The starting design is an 84-residue minibinder that rests two helices against a mostly β-strand surface of its target, a cytoplasmic protein from Enterobacterales.

Target sequence: MMRTPENVILSALGNGGRIKSFYRRAVQGPQSAKTQLADGYVLDLPGERGEVILSHVDFLSVKTKLVETEACEQAVGNTRFGGSTWVLQHESDD

Starting design: SEEAKKQLKKDLKILYVMLQYVRIRFVDLVDQLVSILTEGGSKEEKQKFKNDLADFREAVSQAIDFRPKVIKRAKRDGLGELLQ

The two are predicted to dock like this:
């Protein structure tokens, strides 16, 4: 899998891009989902300029600078489908 | 009703998530296969591919089955025209 450099990812996010994550999990099993990686990540580029599929390594390189939002999950049969949106963490304290 | 509209929005969002999951996993499966065929795969890499392929097939089946359930529920709740 091709790597996307951290600075490219952060620049896109700073210009209004977003990362979306997607997973499919067994309904039963270990439930530390917040500490587990998703099954896939997509960087939505700003301005409808397309998208880039990110590797787990790509996501991990920027994860500490992101905040998870718009999380959803639903059981479908014996599995759970879920996804989240990740945006740059706002660091401003007024 | 407002409850029915909320359920439909949730169903449609989950359909979106299912389709995106399927798309992303398909690309990953192709990458895995190309790597195994061109660079040789370890026993663990080949087993991961087999497991991921089985998971992918089930996810596709679930997506195919879920869409008509969403449509049926929406029609039962009087929202069928929104899905035309």
């Amino acid at each position: 899998m091709m790597r996307t450099p951290e600075n490219v990812i952060l620049s896109a996010l700073g210009n209004g891009g977003r990362i979306k994550s997607f997973y499919r999990r067994a309904v039963q099993g270990p439930q530390s989902a917040k500490t587990q990686l998703a099954d896939g990540y997509v960087l939505d580029l700003p301005g409808e300029r397309g998208e880039v599929i990110l590797s787990h390594v790509d996501f991990l390189s920027v994860k500490t600078k992101l905040v998870e939002t718009e999380a959803c999950e639903q059981a479908v049969g014996n599995t759970r489908f879920g996804g989240s949106t990740w945006v740059l963490q706002h660091e401003s304290d007024d | 009703s407002e409850e029915a509209k909320k359920q439909l929005k949730k169903d449609l969002k989950i359909l979106y998530v299912m389709l995106q999951y399927v798309r992303i996993r398909f690309v990953d499966l192709v990458d895995q296969l190309v790597s195994i065929l061109t660079e040789g795969g370890s026993k663990e890499e080949k087993q991961k591919f087999k497991n991921d392929l089985a998971d992918f097939r089930e996810a596709v089946s679930q997506a195919i089955d879920f869409r008509p359930k969403v449509i049926k529920r929406a029609k039962r709740d009087g929202l069928g025209e929104l899905l035309q």

Helix 1 makes most of the contacts, running from target C72 and Q74 across F81 and F22 to D39 and I53. From helix 2, binder E58, A59 and Q62 gather around target R24 and F81. All structures and effects on binding described here are computed, not measured. Each step alters the parent sequence, meaning the best binder so far, and is compared with it.

The first step evaluates Y to V at position 21 with Q to V at position 62, a pair predicted to hurt binding. V21 still touches target F22, Y23 and F81 but falls short of R24 and D39. V62 cannot make glutamine's hydrogen bonds to target R24, T79 and the V76 backbone. Either loss could be responsible.

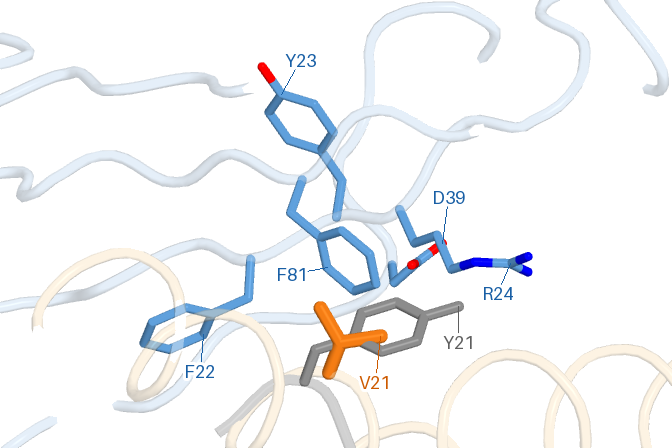
Y to V at position 21 near target F22, Y23, R24 and F81, with the old side chain gray, the new one orange and target residues blue. These views use one predicted model apiece and draw its polar contacts as dashes; only those that persist from model to model count as bonds in the text.

The binder with Y to D at position 21 and Q to H at position 62 is a weaker predicted hit than the parent sequence. D21 trades all of tyrosine's packing for a salt bridge to target R24. H62 lies against target T79 and F81 without glutamine's hydrogen bonds.

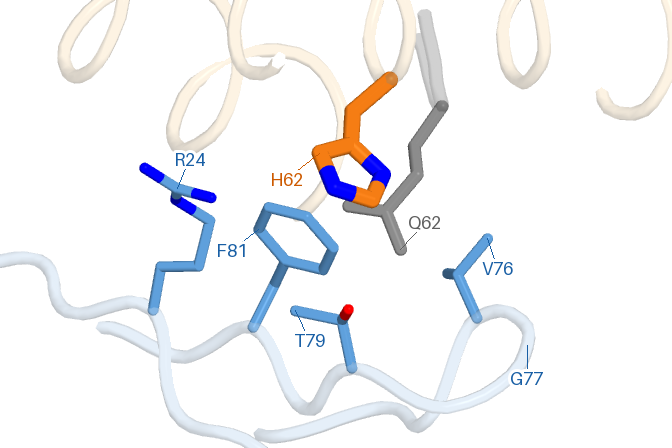
Q to H at position 62, with target R24, V76, T79 and F81.

If we introduce Y to K at position 21, we can expect much looser binding. The model cannot place this binder reliably. Lysine plausibly suits neither the aromatic target residues around the old tyrosine nor the positive charge of target R24.

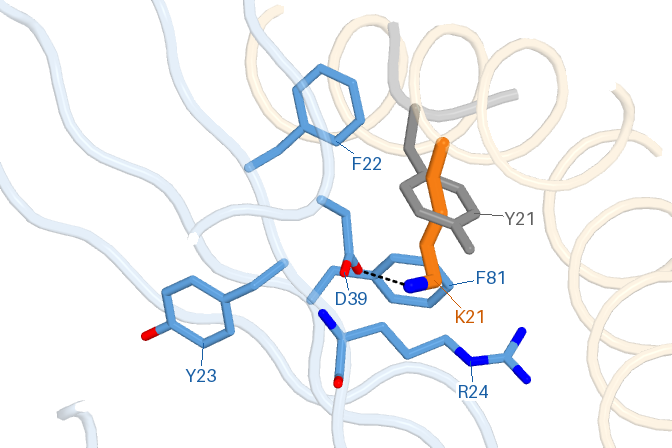
Y to K at position 21, with target F22, Y23, R24 and F81.

Introduced together, M to S at position 18 and E to L at position 58 severely impair predicted binding. No dependable structure emerges. Serine is probably too small and polar to replace methionine against target V76 and F81, and leucine cannot form glutamate's salt bridge to target R24.

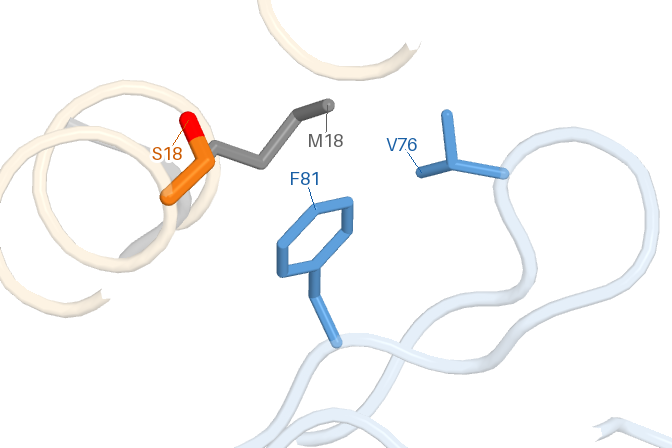
M to S at position 18, with target V76 and F81.

By the model's reckoning, the variant with K to V at position 13 and I to T at position 14 binds about as well as the parent sequence. V13 loses a hydrogen bond to the target's E70 backbone and only grazes C72. T14 gives up target C72 and E73 but hydrogen-bonds to Q74, which may compensate. Neither substitution is kept.

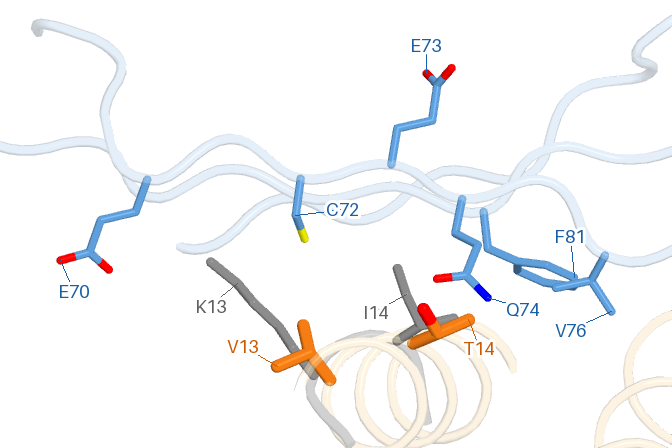
K to V at position 13 and I to T at position 14, with target E70, C72, E73 and Q74.

Combining I to T at position 14 with A to M at position 59 is predicted to leave the binder less able to bind. T14 again hydrogen-bonds to target Q74, and M59 touches target R24 and F81 as alanine does. Binder Y21, however, loses target F22 and F81, so the bulkier methionine may be crowding the interface.

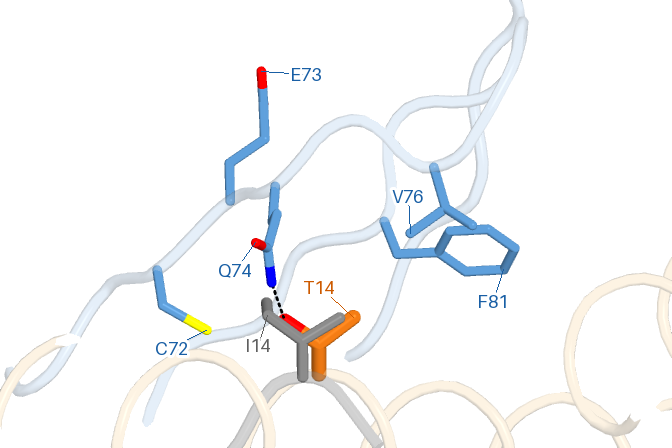
I to T at position 14, with target C72, E73 and Q74.

The next step evaluates E to L at position 58 alone, and it hurts computed binding. Leucine stays against target R24, but the salt bridge goes, suggesting that the charge matters. The drop is smaller than when serine also occupies position 18, which implies that binder M18 contributes too.

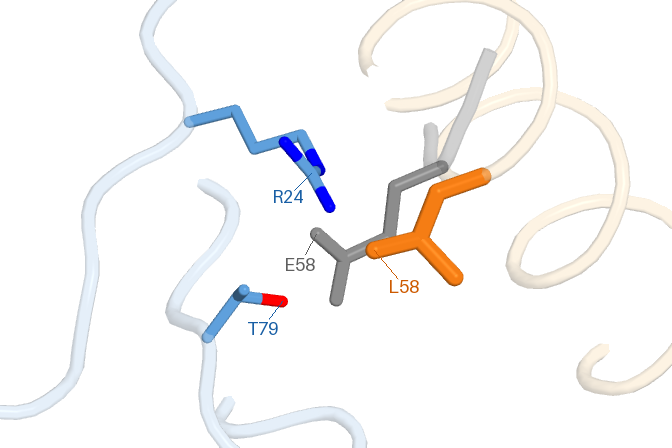
E to L at position 58, with target R24 and T79.

With R to Q at position 25 and Q to M at position 62, the binder is a weaker predicted hit. Q25 loses arginine's hydrogen bond to the target's D39 backbone. M62 contacts target T79 and F81 but, like valine and histidine before it, makes none of glutamine's hydrogen bonds.

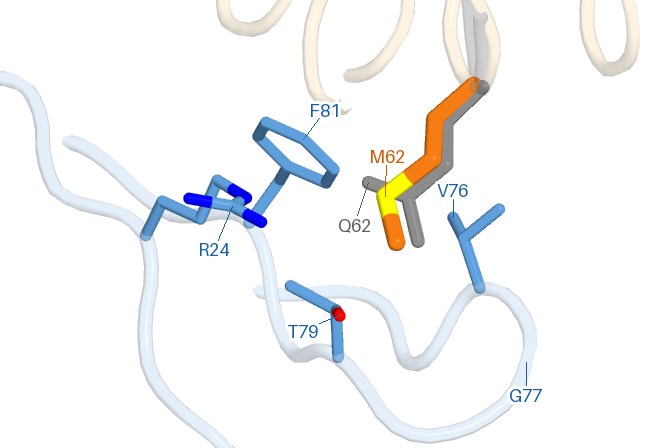
Q to M at position 62, with target R24, V76, T79 and F81.

If we introduce I to L at position 14 and E to W at position 58, the model predicts far looser binding. Its structure is too uncertain to read contacts from. Tryptophan removes the charge facing target R24 and adds considerable bulk, though the reshaped side chain at position 14 may share the blame.

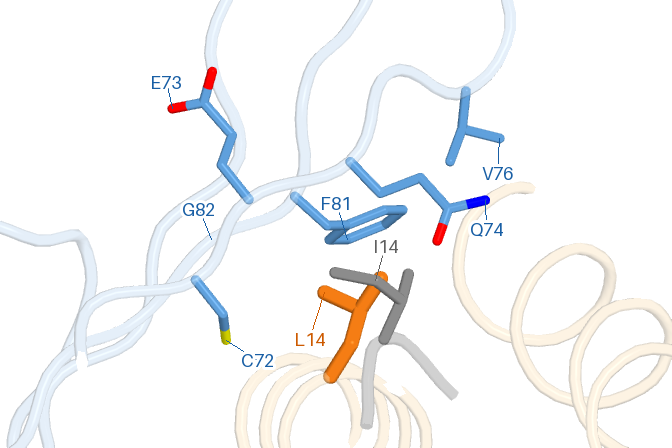
I to L at position 14, with target C72, E73, Q74 and F81.

In combination, I to K at position 14 and Y to W at position 16 impair modelled binding. W16 settles against target F22, which tyrosine only skims, while K14 retains only Q74 of isoleucine's three target partners. The lost packing may outweigh the gain.

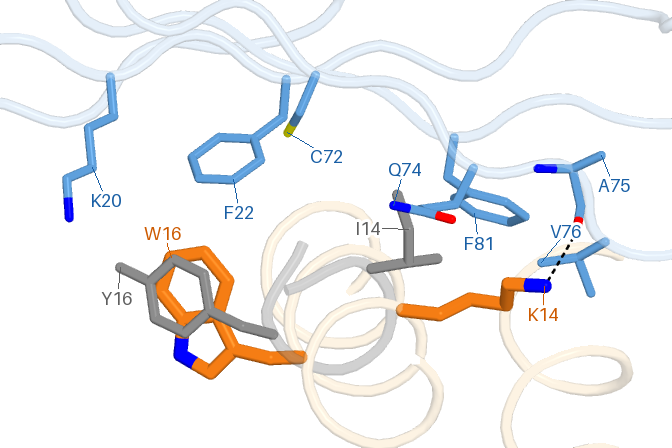
I to K at position 14 and Y to W at position 16, with target K20, F22, C72 and Q74.

As the model sees it, I to M at position 14 with R to Q at position 25 makes a stronger binder than the parent sequence. M14 lets go of target C72, keeps E73 and Q74, and reaches F81, whose ring suits a flexible hydrophobic side chain. Q25 makes only faint contact with target D39. This variant becomes the parent sequence.

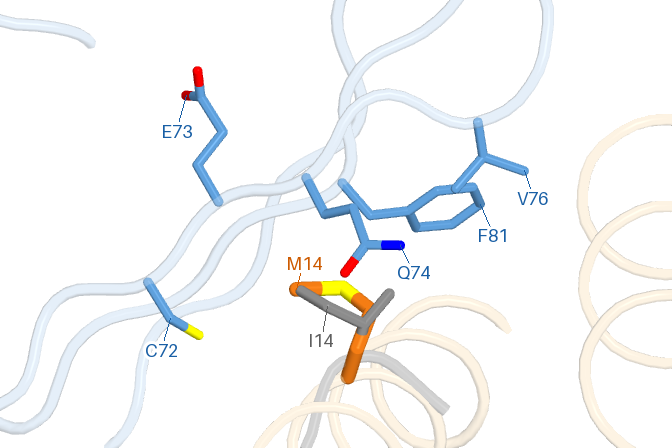
I to M at position 14, with target C72, E73, Q74 and F81.

Reverting Q to R at position 25 is expected to leave the binder about as able to bind. Here both side chains merely brush target D39, which points to M14 as the source of the previous gain. Q25 stays.

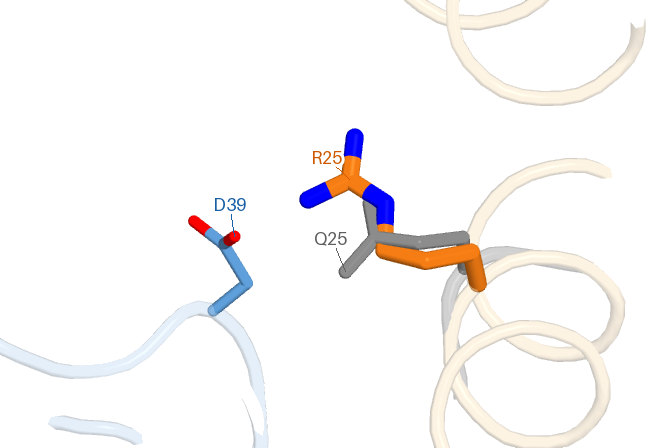
Q to R at position 25, with target D39.

Evaluated together, D to L at position 55 and E to S at position 58 hurt predicted binding badly. Position 55 has little contact with target R24 before or after, and S58 offers that arginine a hydrogen bond in place of packing and a salt bridge. Removing two acids near one positive charge may explain the size of the drop.

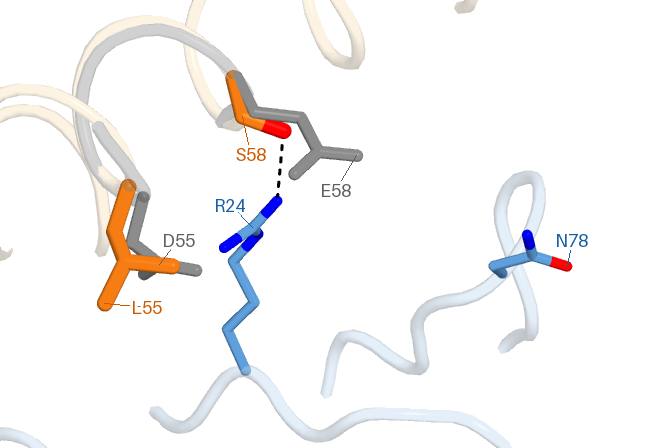
D to L at position 55 and E to S at position 58, with target R24 and N78.

The binder with Y to F at position 21 is a weaker hit in the prediction. Phenylalanine lacks only the hydroxyl and meets the same target residues, F22, Y23, R24, D39 and F81, so the contacts do not explain the loss.

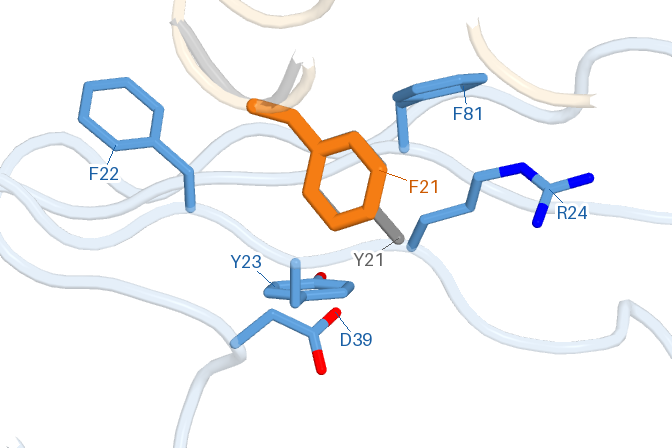
Y to F at position 21, with target F22, Y23, R24, D39 and F81.

If we introduce Y to V at position 21 and D to W at position 28, we can expect tighter binding. V21 again keeps target F22, Y23 and F81 while losing R24 and D39. Where aspartate has no lasting contact, W28 lies against target M1 and I53 and hydrogen-bonds to the D39 backbone. The large ring plausibly extends the interface, although neither substitution is tested alone. Both enter the parent sequence.

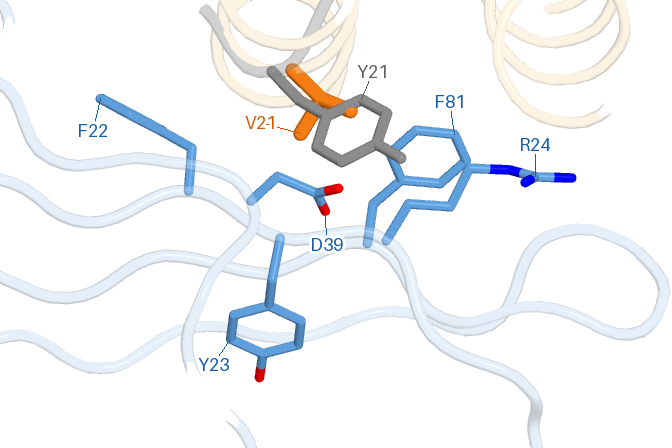
Y to V at position 21, with target F22, Y23, R24, D39 and F81.

When introduced together, V to I at position 21 and V to A at position 27 have little effect on predicted binding. I21 adds contact with target R24, while position 27 stays at the fringe of target M1 and I53. Small gains and losses elsewhere appear to cancel, and both valines remain.

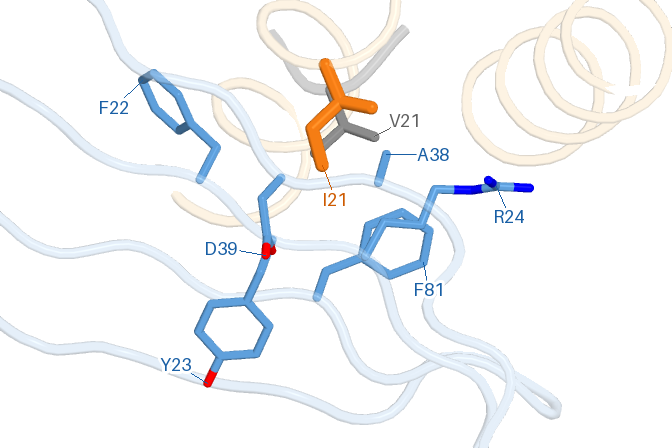
V to I at position 21, with target F22, Y23, R24 and F81.

By the model's reckoning, the variant with A to V at position 59 is a much weaker binder. V59 adds target F81 to alanine's contact with R24, but binder V21 loses F81, and binder I24 and Q25 lose their contacts with target D39. As with methionine here, extra bulk seems to dislodge helix 1.

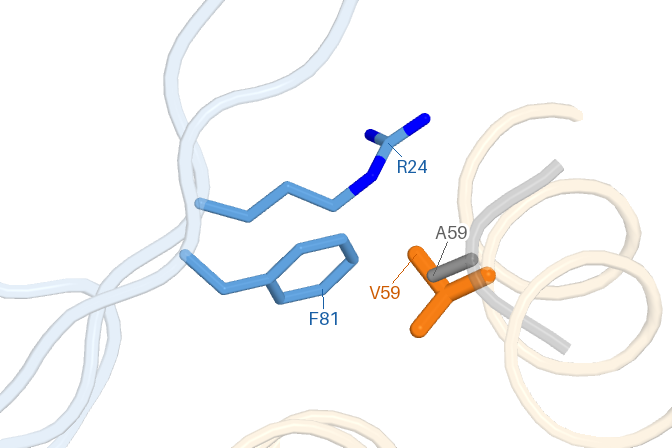
A to V at position 59, with target R24 and F81.

Substituting I to L at position 24 is predicted to leave the binder better able to bind. L24 keeps target F22 and G40 and exchanges D39 for the hydrophobic V42 and I53, while binder W28 picks up target L54. Branching farther from the backbone apparently fits this patch better. L24 joins the parent sequence.

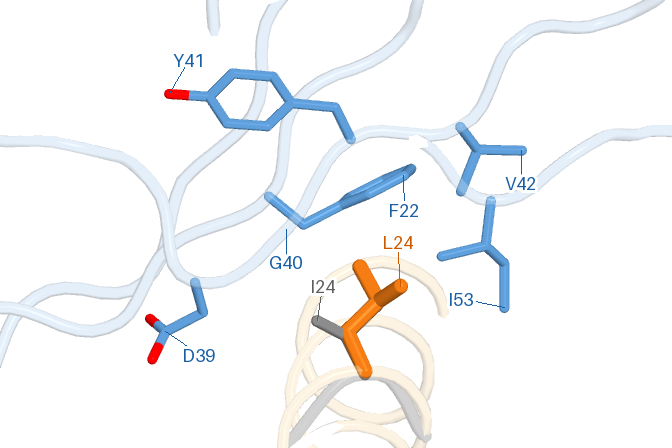
I to L at position 24, with target F22, D39, G40, V42 and I53.

Another step evaluates R to Y at position 23, which neither helps nor hurts computed binding. Tyrosine swaps a salt bridge with target E51 for packing against target I53, seemingly an even trade. The arginine is retained.

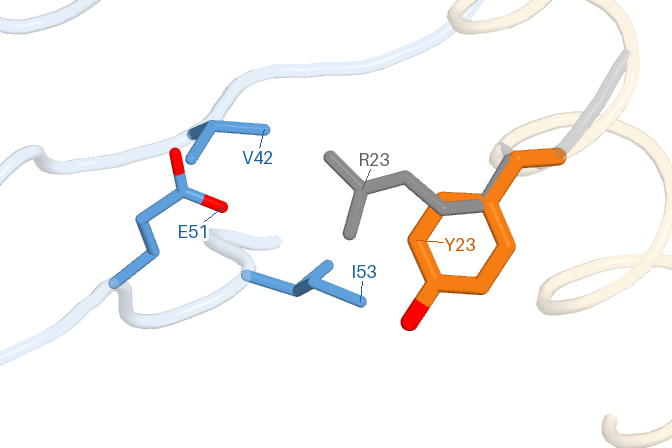
R to Y at position 23, with target V42, E51 and I53.

The best design overall carries M14, V21, L24, Q25 and W28. Its interface is confidently modelled, and it is predicted to bind far better than the starting design.

Final design: SEEAKKQLKKDLKMLYVMLQVVRLQFVWLVDQLVSILTEGGSKEEKQKFKNDLADFREAVSQAIDFRPKVIKRAKRDGLGELLQ

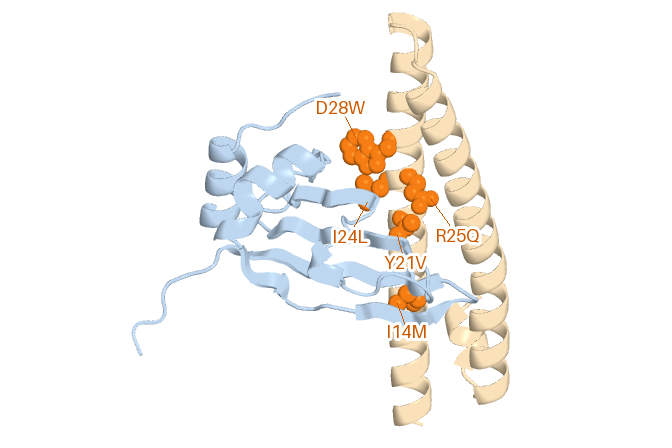
The final complex, with the target pale blue, the binder pale orange and side chains that differ from the start as orange spheres.

Against this target, the predictions favor a hydrophobic stripe along helix 1. Binder M14 and M18 reach target F81, V17 and V21 span target F22 and F81, and L24 fits against target V42 and I53. With V21, a tryptophan at position 28 extends the stripe to target M1 and I53. Position 21 accepts a branched aliphatic side chain in that setting, whereas the variants with a charge there fare worse. Binder positions 13, 23, 25 and 27 appear more tolerant.

On helix 2, the predictions favor polar partners for target R24: glutamate at position 58 for its salt bridge, and probably glutamine at position 62 for its hydrogen bonds, though that residue is never replaced alone. Position 59 is best left as small as alanine. The main things to avoid are bulk at position 59, lysine at position 21, a small polar residue at position 18, and loss of the negative charge facing target R24.